# A helical minibinder against a bacterial DNA lyase

A lone tyrosine stands among the mostly small and aliphatic side chains of the site considered here, on a bacterial DNA-(apurinic or apyrimidinic site) lyase. The binder has 76 residues and meets this site with two helices. All structures and outcomes below are computational predictions, and none comes from an experiment.

Target sequence: MAGLGNIYVCEALWRARISPRRQAGTIKGERAERLASAVRNVIAEAIEAGGSTLRDYAGADGALGYFQHRFDAYGREGQPCRGAVAGSRCGKPIIRIVQQGRSTFHCPKCQR

Starting binder: HPKSAAEMIKEVLKEVKKDVKKKLKKKKKELKKLKKKGDPDAEEEIKKLKKQIEHLEGILEGLEDLMKMFKDDDDD

Co-folded model of the target and the binder:
Amino acid sequence: MAGLGNIYVCEALWRARISPRRQAGTIKGERAERLASAVRNVIAEAIEAGGSTLRDYAGADGALGYFQHRFDAYGREGQPCRGAVAGSRCGKPIIRIVQQGRSTFHCPKCQR
Amino acid sequence: HPKSAAEMIKEVLKEVKKDVKKKLKKKKKELKKLKKKGDPDAEEEIKKLKKQIEHLEGILEGLEDLMKMFKDDDDD
Repeated sequence: MAGLGNIYVCEALWRARISPRRQAGTIKGERAERLASAVRNVIAEAIEAGGSTLRDYAGADGALGYFQHRFDAYGREGQPCRGAVAGSRCGKPIIRIVQQGRSTFHCPKCQR
Repeated sequence: HPKSAAEMIKEVLKEVKKDVKKKLKKKKKELKKLKKKGDPDAEEEIKKLKKQIEHLEGILEGLEDLMKMFKDDDDD
């Protein structure tokens, strides 16, 4: 159960380009607006995936449904970041770190 | 007069959490109705509904995790 919550945190932070190590008090202005939008979008997509696509994608292991194919950070350690930097694809490998006993996945180039 | 960044984020998280709780309540009510009917052909639908409920509960947990990020960052 804790893993599903961590998924949405990782995805929201990636979309907002915010480091999971950044202190919350420094999330201001444009960063705060990006995070608010990212939270709304990630959760809306997660709900729609669970509600509108009821098929078990992975068969025996399909607890997450179809949403897991849309991950940009979670579970992607070592895989290239899909973000864009100055008009170019980022490609930096996603890094896994441990925070409060949970795995956090992020792009060290895009997420600041 | 403008809200602080922390207040804006907390309000968004609370709003989204409220919507998720509403959907979760509806799904749990639907599951209870299906179980009460006792229709042997409803087993697959019950299984699907349980997965949807688990999914929504995971979303709530993630929202609570996000809210914790902004809870301890006051001006102390």

At the outset, the binder's first helix lies along the target from Ile27 to Ile47, with a salt bridge between binder Glu15 and target Arg40. The second helix touches target Val9, Leu35, Ile43 and their surroundings. Each design changes the binder and is compared with the current lead, initially this starting sequence.

## Along the second helix

Changing glutamine 52 to methionine and aspartate 73 to proline is predicted to be tolerated. Gln52 only grazes target Gly50 and Gly51, whereas methionine packs against Leu54; position 73 makes no lasting contact in either form. The added nonpolar contact brings no net gain in this pair, and the lead is unchanged.

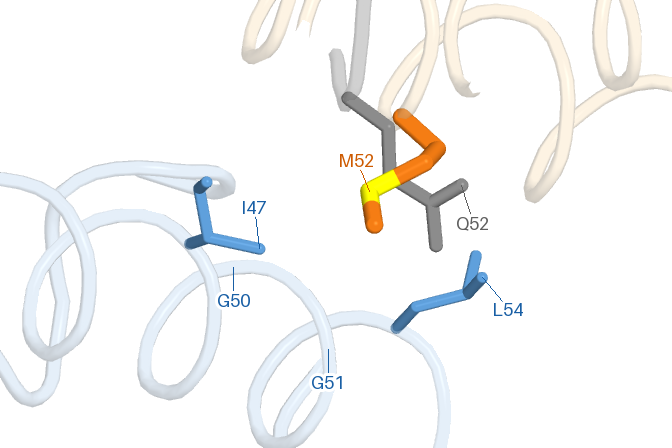
Glutamine 52 to methionine near target Gly50, Gly51 and Leu54, with the old side chain gray, the new one orange and target residues blue. Only one of the repeated predictions is pictured each time, with dashes for its possible hydrogen bonds; the description keeps to bonds found in a majority of the models.

Substituting aspartate 65 to histidine is also predicted to be tolerated. The salt bridge to target Arg102 gives way to packing on Gly5 and a hydrogen bond to its backbone. One polar interaction may simply compensate for the other, and the lead keeps aspartate.

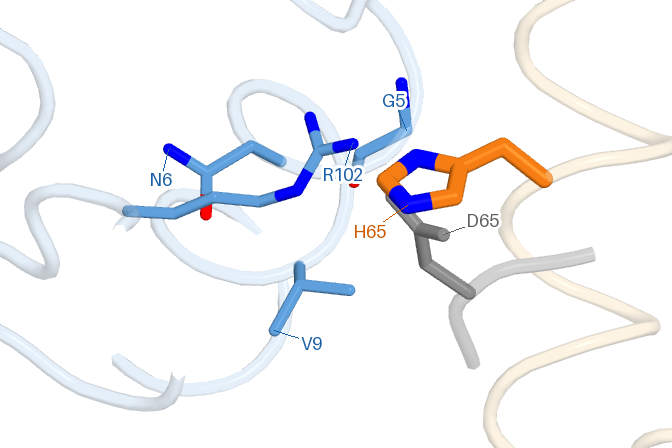
Aspartate 65 to histidine, with target Gly5 and Arg102.

The design taking glycine 58 to asparagine is predicted to bind better. Glycine hardly reaches target Leu4, but asparagine packs against it, while binder Glu61 gains contact with Gly5 and binder Ala5 with Lys28. A side chain here plausibly fills empty space, and replacing glycine may also steady the helix. This design becomes the current lead.

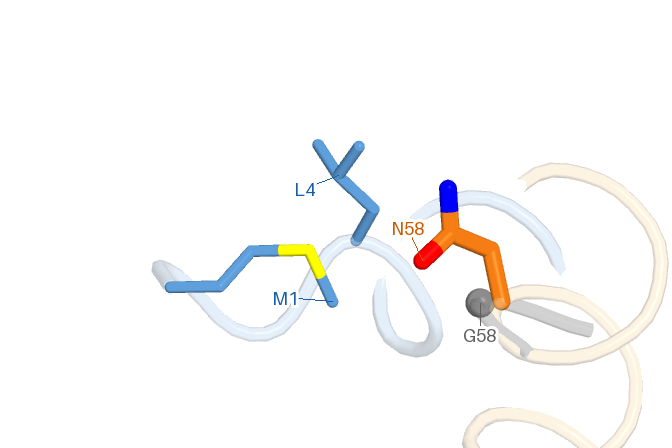
Glycine 58 to asparagine beside target Met1 and Leu4.

Together, glycine 62 to valine and leucine 63 to tryptophan are predicted to be damaging. Valine reaches target Leu4, but tryptophan loses the leucine's packing on Ile43. The binder shifts, and its Ile59 leaves target Tyr8. The indole may be too bulky, although either substitution could be responsible, and neither is kept.

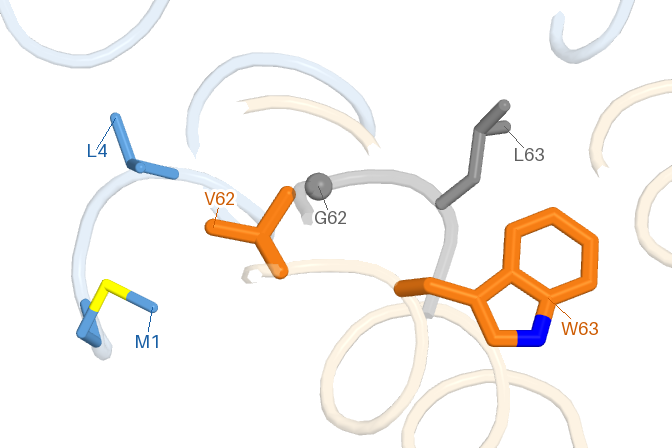
Glycine 62 to valine and leucine 63 to tryptophan near target Met1 and Leu4, with the old binder laid onto the new pose.

With methionine 69 to tyrosine, the binder is predicted to bind about as well as before. The ring packs on target Val9 and Arg102, where methionine only brushes Val9 and Ala24. However, the pose moves, separating binder Ile9 from target Ala32 and binder Ile59 from Tyr8. Gains and losses appear to cancel, so methionine stays.

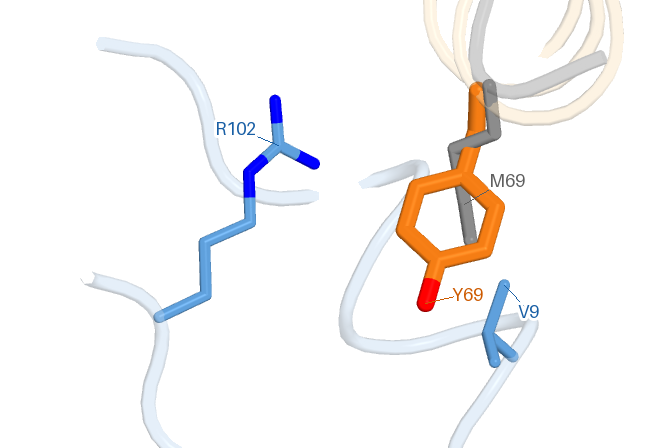
Methionine 69 to tyrosine beside target Val9 and Arg102, with the old binder laid onto the new pose.

## The surfaces around target Leu35 and Ile47

Combining isoleucine 9 to valine with leucine 56 to isoleucine is predicted to be severely damaging. In the lead, Ile9 packs on target Ala32 and Leu35, and Leu56 lightly touches Ile47; the variant has no reliable pose. Shortening Ile9 could loosen its fit, and a β-branched residue at 56 could strain the helix, but these effects cannot be separated. Both substitutions are dropped.

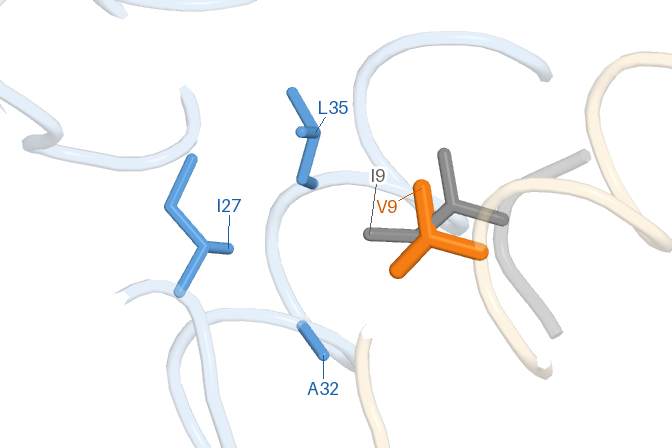
Isoleucine 9 to valine, with target Ile27, Ala32 and Leu35.

Changing phenylalanine 70 to tyrosine is predicted to weaken binding. Phenylalanine rests against target Ala24, Ile27 and Leu35, whereas tyrosine keeps only a faint contact with Leu35. Binder Leu13 also loses target Val39. The nonpolar patch probably accommodates the hydroxyl poorly, and phenylalanine is retained.

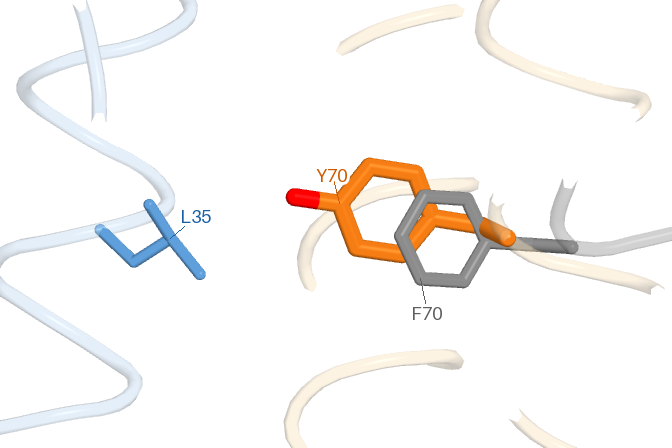
Phenylalanine 70 to tyrosine near target Leu35, with the old binder laid onto the new pose.

The design with alanine 5 to tyrosine is predicted to bind worse. Alanine packs on target Lys28, but the much larger ring merely skims Ile27 and Ala32. There may be too little room for it to settle against this loop, so the lead stands.

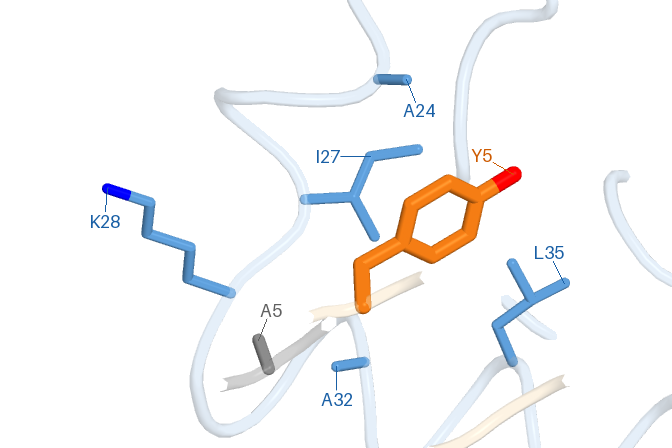
Alanine 5 to tyrosine, with target Ile27, Lys28 and Ala32.

Substituting leucine 56 to tyrosine is predicted to be advantageous. A glancing contact with target Ile47 becomes real packing, suggesting that the longer, broader side chain spans a gap that leucine leaves open. Tyr56 joins Asn58 in the current lead.

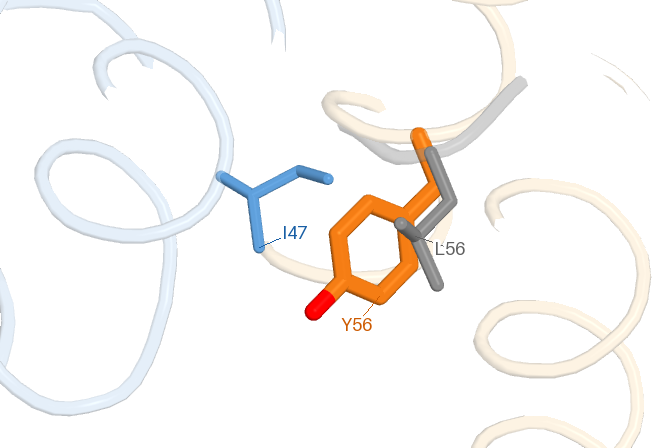
Leucine 56 to tyrosine beside target Ile47.

## The target's amino-terminal segment and the adjoining helix

Changing glutamate 61 to alanine is predicted to be damaging. Glutamate lies against target Gly3 and Gly5, while alanine has no stable contact. The pose shifts, and binder Ile9, Val12 and Leu13 lose target Ala32, Ala36 and Val39 respectively, although other contacts form. The lead keeps glutamate.

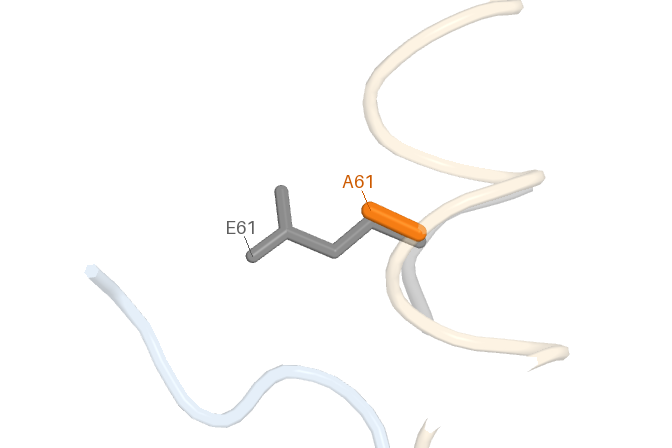
Glutamate 61 to alanine, with the old binder laid onto the new pose and no target residue close enough to draw.

With isoleucine 59 to tyrosine, the design is predicted to bind far worse and is discarded. Isoleucine nestles among target Tyr8, Ile43 and Ala46, and no credible pose emerges once it is replaced. This position seems too enclosed for a large ring bearing a polar group.

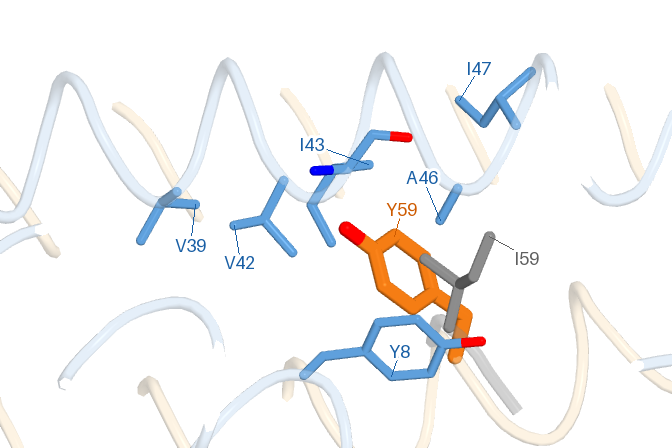
Isoleucine 59 to tyrosine among target Tyr8, Ile43 and Ala46, with the variant laid onto the earlier design's pose.

The pairing of valine 12 to threonine and glutamate 61 to lysine is predicted to bind worse. Threonine keeps the valine's contact with target Arg40 but loses Ala36, and lysine gives up Gly3 and Gly5 for a marginal touch on Met1. The binder moves, drawing its Tyr56 off target Ile47. Neither substitution is carried forward.

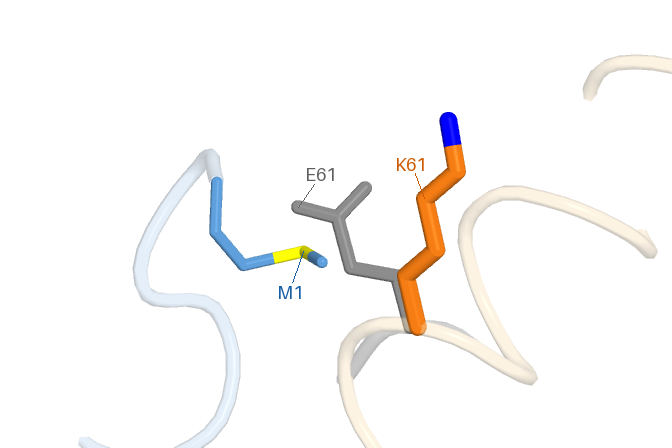
Glutamate 61 to lysine near target Met1, with the old binder laid onto the new pose.

Substituting isoleucine 9 to phenylalanine is predicted to be severely damaging. The lead's packing on target Ala32 and Leu35 is replaced by no dependable pose at all. Both designs that alter Ile9 fare very badly, which suggests a close requirement for its shape, though only this one isolates the position. Isoleucine stays.

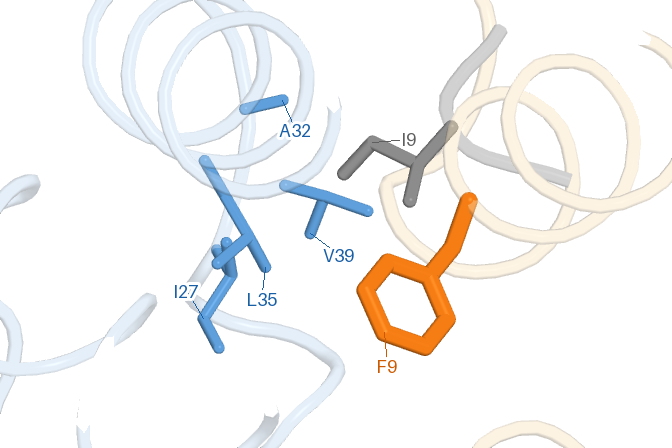
Isoleucine 9 to phenylalanine, with target Ala32, Leu35 and Val39.

On its own, glutamate 61 to lysine is predicted to be tolerated, leaving the lead unchanged. Lysine makes no persistent contact, and the first helix shifts and loses the same contacts as with alanine, so the contacts do not explain why alanine fares worse. The result does implicate Thr12 in the earlier pair, perhaps because it puts a hydroxyl where a methyl group served.

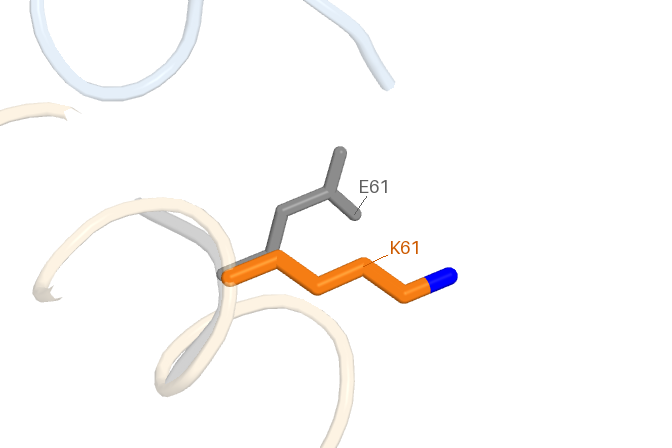
Glutamate 61 to lysine, with the old binder laid onto the new pose and no target residue within drawing range.

The design combining leucine 49 to valine and glycine 62 to aspartate is predicted to bind better. Position 49 has no regular contact before or after. Glycine only skirts target Gly5, Tyr8 and Val9, whereas aspartate packs on Leu4 and Tyr8 and hydrogen-bonds to Tyr8, in a shifted pose. That bond is a plausible source of the gain, but neither substitution is tested alone. Both enter the current lead.

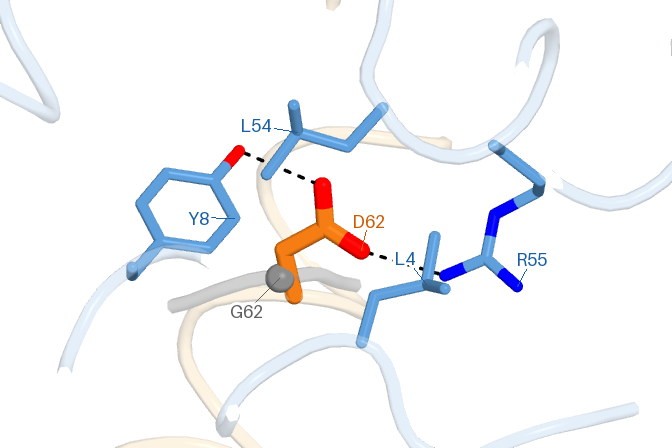
Glycine 62 to aspartate near target Leu4 and Tyr8, with the old binder laid onto the new pose.

Shortening glutamate 61 to aspartate is predicted to be tolerated. In this lead, glutamate scarcely touches target Met1, so there appears to be little to lose when aspartate falls out of reach. Binder Lys23 gains contact with target Ile47 without a net benefit, and glutamate remains.

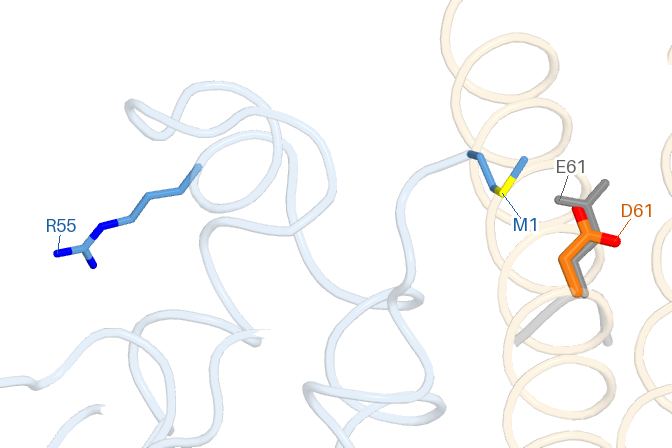
Glutamate 61 to aspartate, with target Met1 and Arg55.

## The loop around target Ile27

Changing alanine 5 to serine is predicted to be advantageous. Alanine now lies on target Ile27 and Ala32; serine instead packs on Lys28 and hydrogen-bonds to the backbone of Gly29. As the pose adjusts, binder Ile9 trades target Ala36 and Val39 for Ala32, while Val12 regains Ala36 and Leu13 regains Val39. Unlike tyrosine, serine seems small enough to bring a hydroxyl up to the loop. This design becomes the current lead.

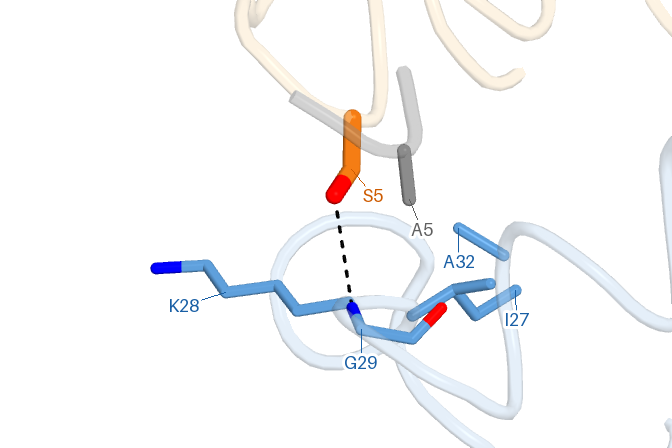
Alanine 5 to serine beside target Ile27, Lys28, Gly29 and Ala32, with the old binder laid onto the new pose.

With phenylalanine 70 to methionine, the binder is predicted to bind much worse. Methionine retains target Ile27 but loses Ala24 and Leu35. The pose shifts, parting binder Leu13 from target Val39 and binder His55 from Leu64. Alongside the tyrosine result, this suggests that the patch needs a ring that is both broad and wholly nonpolar, and Phe70 is kept.

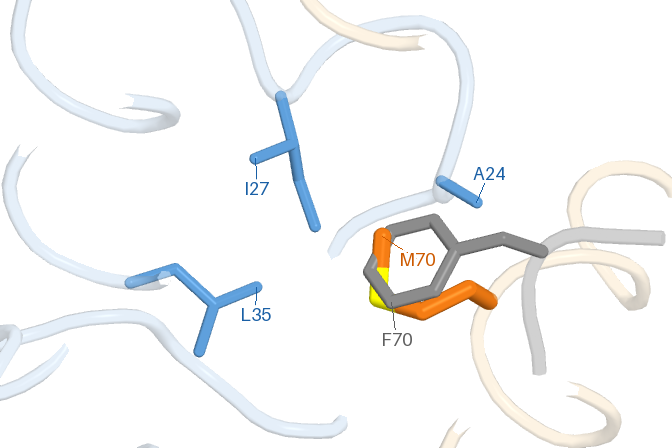
Phenylalanine 70 to methionine among target Ala24, Ile27 and Leu35, with the old binder laid onto the new pose.

## What the target favors

The best design overall carries Ser5, Val49, Tyr56, Asn58 and Asp62. It is predicted to bind far better than the starting binder, and its interface is modelled with confidence.

Final binder: HPKSSAEMIKEVLKEVKKDVKKKLKKKKKELKKLKKKGDPDAEEEIKKVKKQIEHYENILEDLEDLMKMFKDDDDD

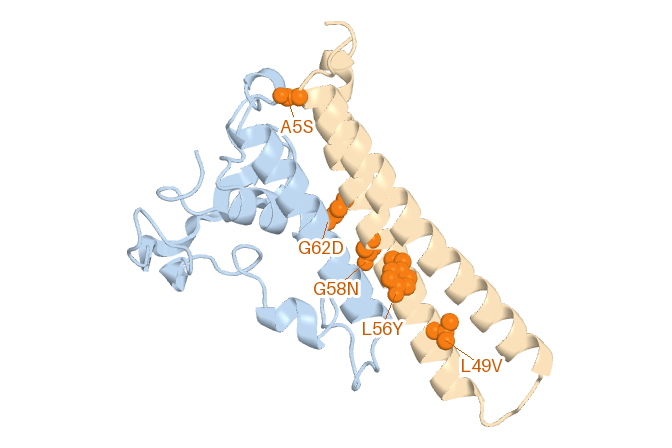
The whole final complex, with the target pale blue, the binder pale orange and side chains that differ from the start as orange spheres.

The predictions favor a closely fitted nonpolar core. Binder Ile9 sits on target Ala32 and Leu35, Ile59 among Tyr8, Ile43 and Ala46, and Phe70 on Ala24, Ile27 and Leu35. Binder Val12, Leu13, Val16, Leu63 and Leu66 extend this surface with aliphatic side chains.

Around that core, the predictions favor polar groups that reach the target's backbone. In the final model, binder Ser5 bonds to Gly29, Tyr56 to Gly51 while packing on Gly50, and Asp62 to Ile7 and Tyr8, although the benefit of Asp62 is seen only together with Val49. Asparagine is preferred to glycine at 58, even though its Leu4 contact does not persist. Binder Glu15 and Asp65 form salt bridges with target Arg40 and Arg102, but histidine serves about as well at 65. Positions 52, 69 and 73 also allow some change, and 61 accepts either charge.

The predictions disfavor aromatic rings at binder positions 5, 9 and 59, tyrosine or methionine at 70, alanine at 61 and probably threonine at 12. Valine at 9 and tryptophan at 63 also warrant caution, though each appears only alongside another substitution.